# Nanobody side chains at the surface of a DUF1844 protein

The target is a DUF1844 domain-containing protein from Verrucomicrobiaceae.

Target sequence, possibly a single domain: MMDNDPRFADFVILQAQNAGMFLGQVPNPVSGQPEIRIEAARSVLDSLEMLENKTTGNRTPEEDKLLQTALLNLRSLYSEVEARKPPGES

Starting nanobody and initial template, numbered sequentially: EVQLQASGGGFVQPGGSLRLSCAASGSLSGVLFIGWFRQAPGKEREFVSAIPNSDSSLSYYADSVKGRFTISRDNSKNTVYLQMNSLRAEDTATYYCAPGDFPGSADSVKYWGQGTQVTVSS

Predicted starting complex, target first:
């Protein structure tokens, strides 16, 4: 029976934190303002997708639920941010 | 939709302690973080602390509360606590708990439940 690895959970949670910063969900700690960095957010999403692929068959149910929840939330937010229309077009 | 209800506020002298509770009235499935926020009169709501809805060893704190506040969860995973020690006058606020997709984020919250008042005064 597989045991949870808290380091797996820690990594996923840290990536969610980074994605929140890059997608403007938390203020930049230096400027106090949100800054969107869409390419950095893409990189976080790519890393979590790589982790998903490389750990197939090697996650506990709780680890899988955490990873899948993070991917779902990040994909949804990324799509919303990417889809925003620039001002001045109709 | 999950509702989170904060309780446990009160009056306390500077240097005192309080423990707040956040109880869920529904499933926390699909919630990555449970966060504490506070709002003083005439100020914007600000982040206080967050804990992952998982086995993660991580917890998150605003700089202003680090070392004084501790966030934790009940083993049943239905209740989150905020232990507030060494309280100061600037901690006076209404405290709210809410689900979030990211630490410090409240953007996905559609409903802020009733908060609990914490008043730190001589």
């Amino acid at each position: 029976m597989m045991d949870n690895d808290p380091r797996f959970a820690d990594f996923v949670i840290l990536q969610a934190q980074n994605a929140g910063m890059f997608l403007g969900q938390v203020p930049n700690p230096v400027s106090g303002q949100p800054e969107i960095r869409i390419e950095a957010a893409r990189s976080v999403l790519d890393s979590l997708e790589m982790l998903e692929n490389k750990t197939t068959g090697n996650r506990t149910p709780e680890e899988d639920k955490l990873l899948q929840t993070a991917l779902l939330n990040l994909r949804s937010l990324y799509s919303e941010v990417e889809a925003r229309k620039p001002p001045g077009e109709s | 939709e999950v509702q989170l209800q904060a309780s446990g506020g009160g009056f306390v002298q500077p240097g005192g302690s309080l423990r707040l509770s956040c109880a869920a009235s529904g499933s926390l499935s699909g919630v990555l973080f449970i966060g504490w926020f506070r709002q003083a009169p005439g100020k914007e709501r600000e982040f206080v602390s967050a804990i992952p809805n998982s086995d993660s060893s991580l917890s998150y704190y605003a700089d202003s509360v680090k070392g004084r506040f501790t966030i934790s969860r009940d083993n049943s995973k239905n209740t989150v606590y905020l232990q507030m020690n060494s309280l100061r006058a600037e901690d006076t606020a209404t405290y709210y708990c809410a689900p979030g997709d990211f630490p410090g984020s409240a953007d996905s919250v559609k409903y802020w439940g009733q908060g609990t008042q914490v008043t730190v005064s001589s």

Every structure and binding effect described here is a computed prediction, and none has been measured.

## The CDR1 and CDR3 contacts

The first mutant swaps S to G at position 105 in CDR3, where serine only grazes target Q25. The calculation is indifferent, and the template stays. Glycine brushes target Q25 and V26, suggesting that the serine hydroxyl contributes little.

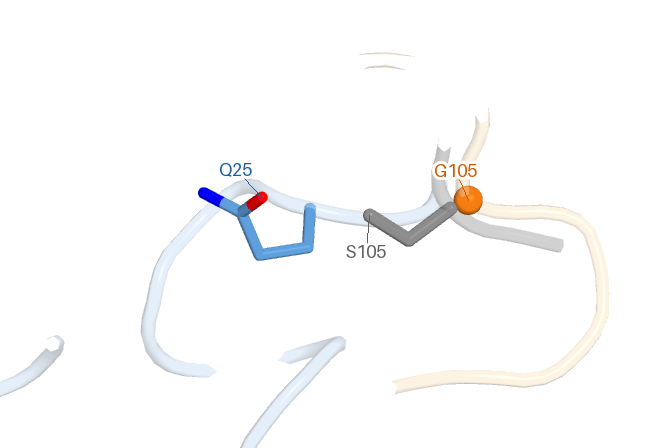
S to G at binder position 105 near target Q25, with the old side chain gray, the new one orange and target residues blue. The close-ups each come from a single predicted structure, whose polar contacts are dashed; the text goes by what most predictions agree on, which may be fewer bonds.

In CDR1, L32 rests against the target's helical T69 and A70. Swapping L to T at position 32 is disfavored by the calculation. No reliable pose emerges, perhaps because the shorter, more polar threonine covers this patch poorly.

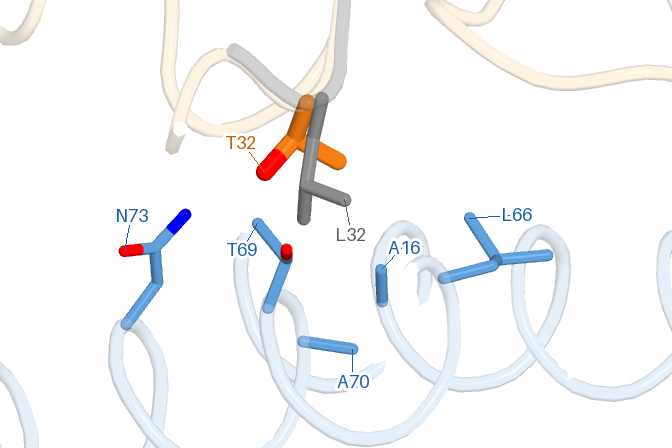
L to T at position 32, laid onto the template's pose, with target L66, T69, A70 and N73.

The next mutant combines G to A at position 30 with S to I at position 105. The glycine lightly touches target T69 and N73, and the serine grazes target Q25. The calculation disfavors the pair and leaves the pose uncertain. Both swaps add bulk at the margins, but their effects cannot be separated.

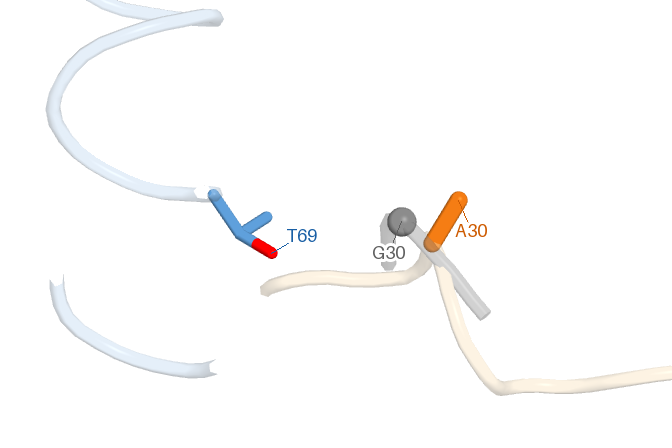
G to A at position 30, laid onto the template's pose, with target T69.

Another pair is S to F at position 54, which meets target L66, and F to S at position 102, which lies against target A16, G20, Q25 and L77. This mutant is disfavored, with no dependable pose. Either crowding at 54 or loss of the ring at 102 could be responsible.

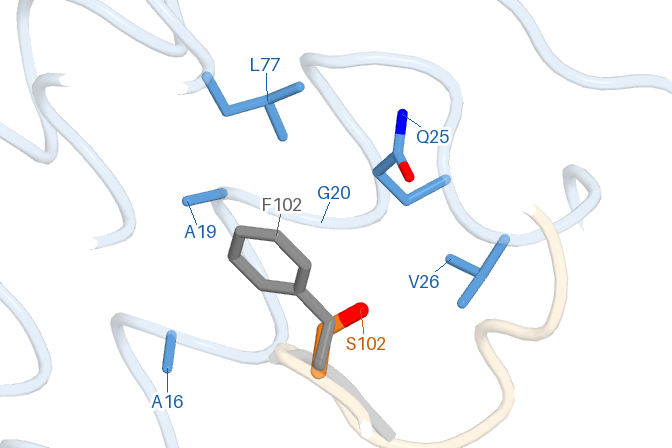
F to S at position 102, laid onto the template's pose, with target A16, G20, Q25 and L77.

## CDR2 and the surrounding helical surface

Binder S57 makes backbone and side-chain hydrogen bonds to target D10. Swapping S to T at position 57 is favored by the calculation, and this mutant becomes the template. The bonds persist, and binder S56 now also packs against target I13. Threonine keeps the hydroxyl, while its branch may steady the loop.

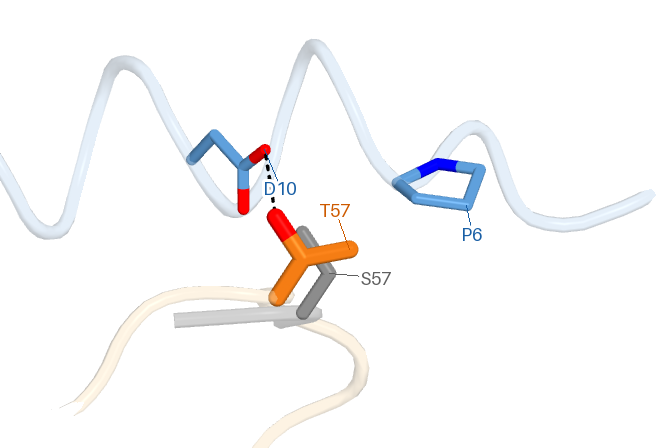
S to T at position 57, with target P6 and D10.

A swap of S to Y at position 29 alters a CDR1 residue that just reaches target K65. The calculation strongly disfavors it and cannot place the binder with confidence. So faint an original contact does not explain the result.

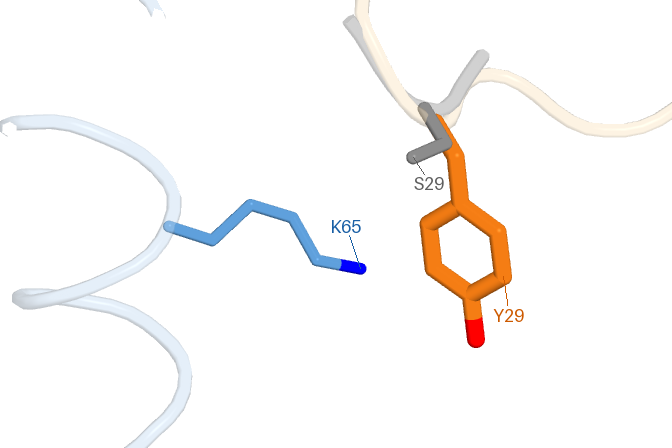
S to Y at position 29, laid onto the template's pose, with target K65.

Binder L58 nestles against target D10, I13 and L14. With L to Y at position 58, the mutant is heavily disfavored. Its pose is unresolved, plausibly because a long, rigid ring with a polar tip cannot fit where leucine does.

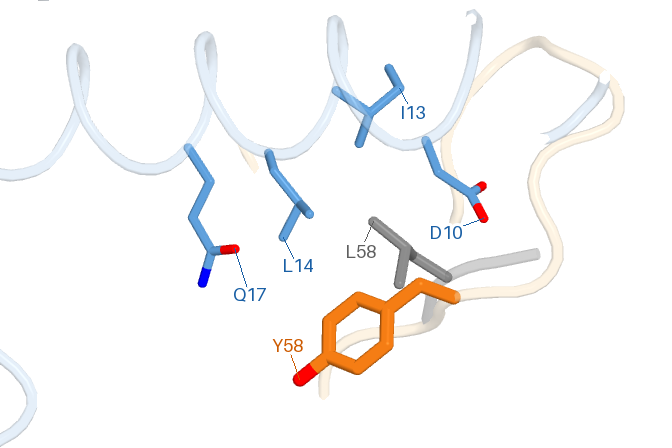
L to Y at position 58, laid onto the template's pose, with target D10, I13, L14 and Q17.

Returning to the contact with target T69 and A70, the next swap is L to A at position 32. It is strongly disfavored and yields no trustworthy pose. Like threonine, alanine is shorter than leucine, so nonpolar reach probably matters here.

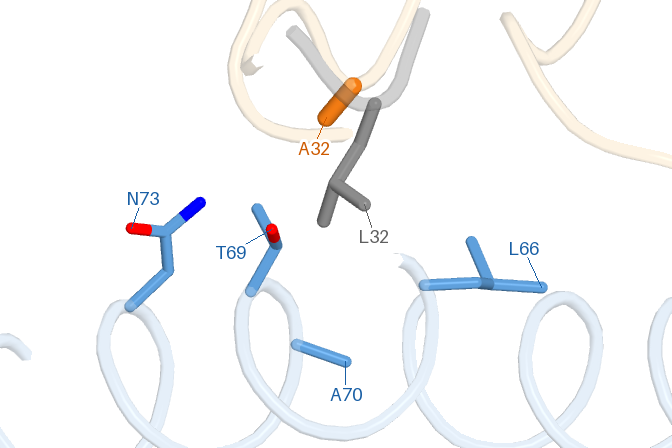
L to A at position 32, laid onto the template's pose, with target L66, T69, A70 and N73.

In the template, binder F102 spans target A16, G20, Q25, L74 and L77. The calculation sharply disfavors F to L at position 102. No firm pose is found, suggesting that hydrophobicity alone is insufficient. Small residues such as the target's alanine and glycine can leave room on a helix for a flat ring.

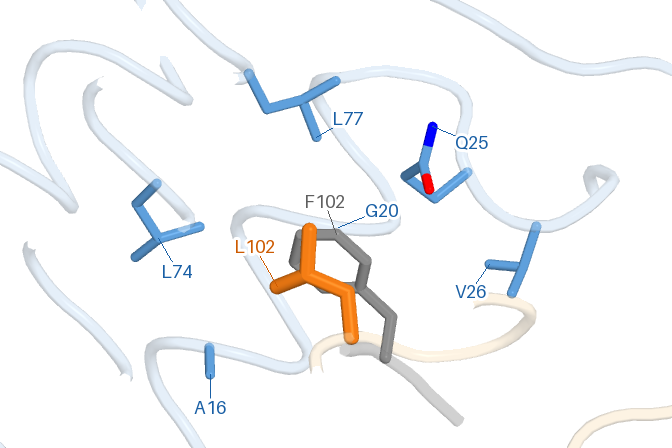
F to L at position 102, with target A16, G20, Q25, V26, L74 and L77.

Swapping F to M at position 102 offers the same site a flexible chain. This too is strongly disfavored, and the pose is again uncertain. Neither leucine nor methionine appears to reproduce the ring's broad, rigid surface.

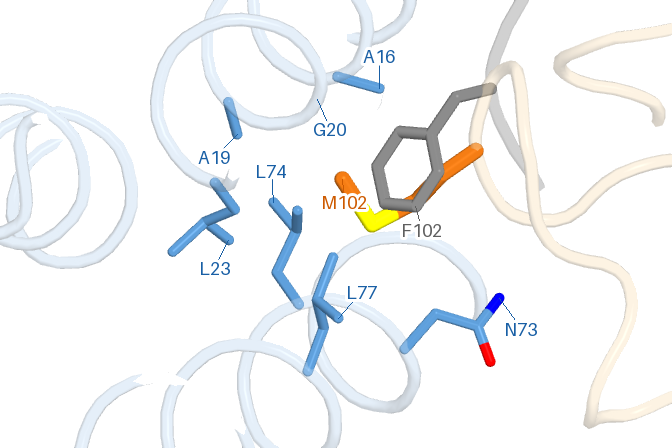
F to M at position 102, with target A16, G20, L74 and L77.

## CDR2 beside the target's acidic residues

Binder S56 hydrogen-bonds to target D10 and packs against target A9 and I13. The swap of S to R at position 56 is disfavored by the calculation. Arginine merely packs against D10, and the binder shifts. Binder S54 trades its contact with target L66 for a hydrogen bond to D10, while binder L32 reaches L66 and F102 reaches target N73. Binder D55 loses its bond to target N4, and T57 its backbone bond to D10. Despite its complementary charge, arginine seems too large.

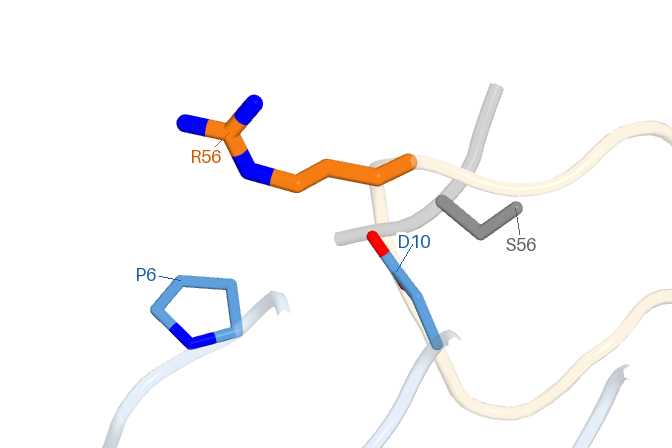
S to R at position 56, with the template laid onto the new pose and target P6 and D10 drawn.

Binder D55 packs against and hydrogen-bonds to target N4, but sits near the like charge of target E62. With D to F at position 55, the calculation shows no clear preference, so the template is retained. The ring touches target N4, D5, P6, A9, E62 and E63, while binder S56 leaves target I13. Added packing and relief of repulsion may be offset by the lost hydrogen bond and the ring's acidic surroundings.

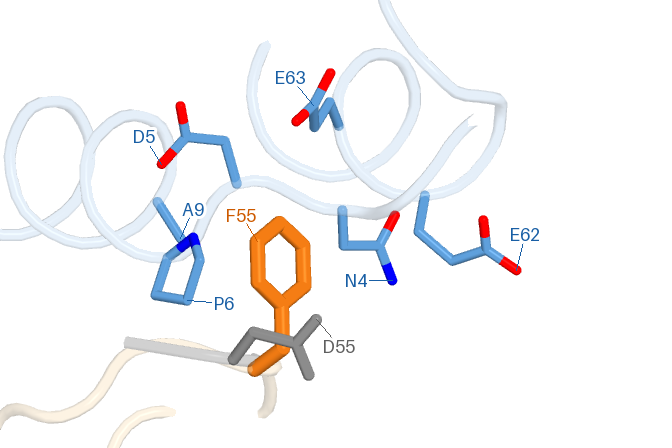
D to F at position 55, with target N4, D5, P6, A9, E62 and E63.

The following mutant swaps S to A at position 54, against target L66. The calculation favors it, making it the new template. Alanine keeps that contact, and binder T57 gains packing on target D10, although S56 no longer packs against target A9 or I13. A methyl group probably suits the neighboring leucine better than a hydroxyl does.

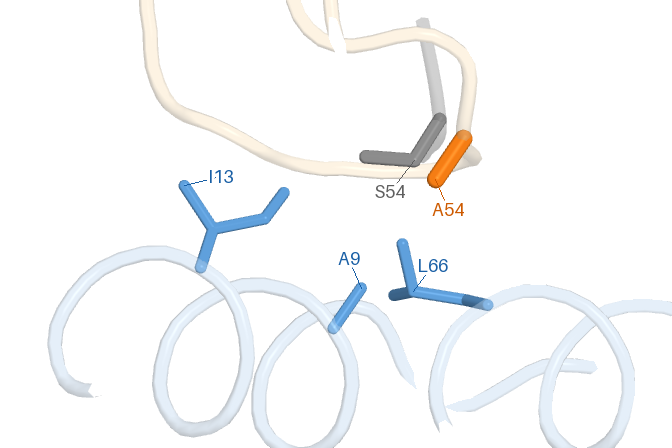
S to A at position 54, with target A9, I13 and L66.

## The loops at target D10, Q17 and Q25

G to Y at position 104 replaces a CDR3 residue with no consistent target contact. The swap is neither favored nor disfavored, and is not kept. Tyrosine only skims target Q17 and V26, apparently too lightly to matter.

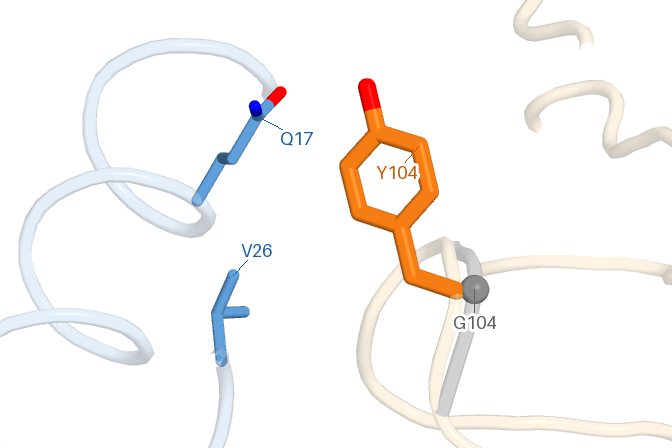
G to Y at position 104, with target Q17 and V26.

Binder S56 still hydrogen-bonds to target D10. Swapping S to D at position 56 is strongly disfavored, leaving no credible pose. Repulsion between carboxylates is a likely cause, and together with arginine, this suggests that the site suits a small, neutral hydrogen-bond donor.

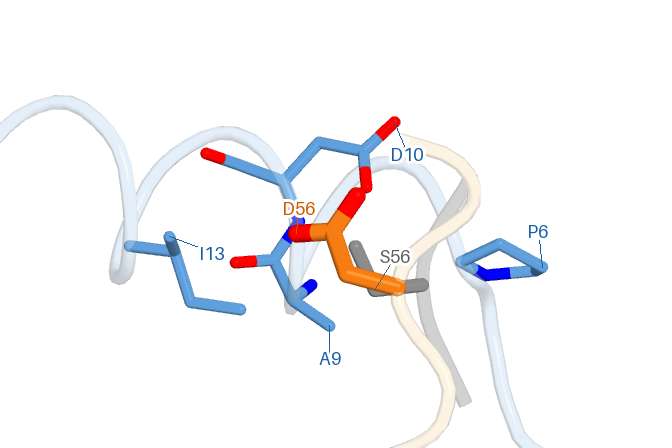
S to D at position 56, laid onto the template's pose, with target P6, A9, D10 and I13.

A double mutant joins P to A at position 103, which packs against target Q17, with S to N at position 105, which grazes target Q25. The calculation favors the combination, and both swaps enter the template. The A103 backbone hydrogen-bonds to Q17, and N105 bonds to the backbone of Q25. Binder Y60 gains packing on target I13 and F102 on target A16, while hydrogen bonds from D55 to target N4 and from Y60 to Q17 disappear. Replacing proline frees a backbone NH, and asparagine reaches farther than serine. Either may help, but neither is tested alone.

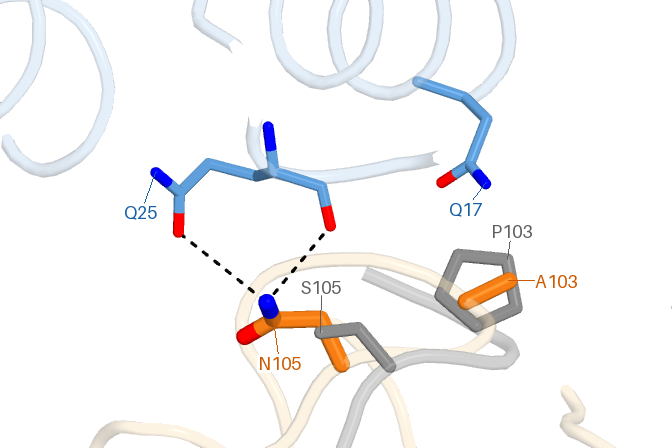
P to A at position 103 and S to N at position 105, with target Q17 and Q25.

## The interface as a whole

The best design carries A54, T57, A103 and N105. The calculation strongly favors it over the starting nanobody and models its interface with confidence.

Final sequence: EVQLQASGGGFVQPGGSLRLSCAASGSLSGVLFIGWFRQAPGKEREFVSAIPNADSTLSYYADSVKGRFTISRDNSKNTVYLQMNSLRAEDTATYYCAPGDFAGNADSVKYWGQGTQVTVSS

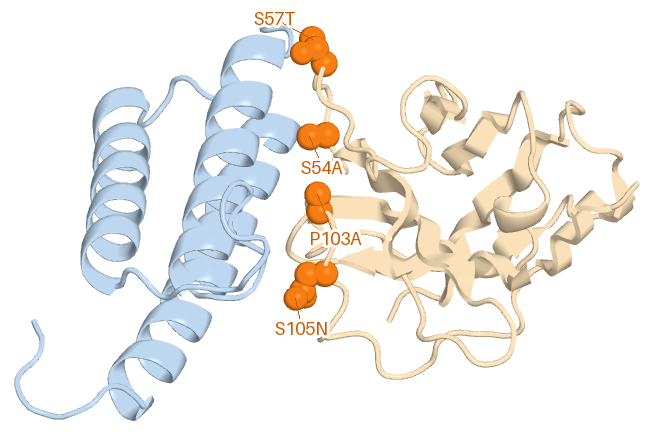
The final complex, with the target pale blue, the binder pale orange and side chains that differ from the start as orange spheres.

The predictions favor closely fitted nonpolar side chains on the target's helices: phenylalanine at binder position 102 among target A16, G20, L74 and L77, leucine at 32 on target T69 and A70, leucine at 58 on target I13 and L14, and alanine at 54 against target L66. Binder F33, P52 and Y60 also cover target I13, though their roles are untested.

Among polar contacts, they favor small, neutral hydroxyl residues at target D10, with serine at binder position 56 and threonine at 57. Alanine at 103 and asparagine at 105 are favored as a pair, hydrogen-bonding to target Q17 and Q25. Aromatic rings at 55 or 104 bring no clear predicted gain. The swaps to avoid, by these predictions, are shortening binder L32, removing the ring at 102, placing tyrosine at 29 or 58, and introducing arginine or especially aspartate at 56.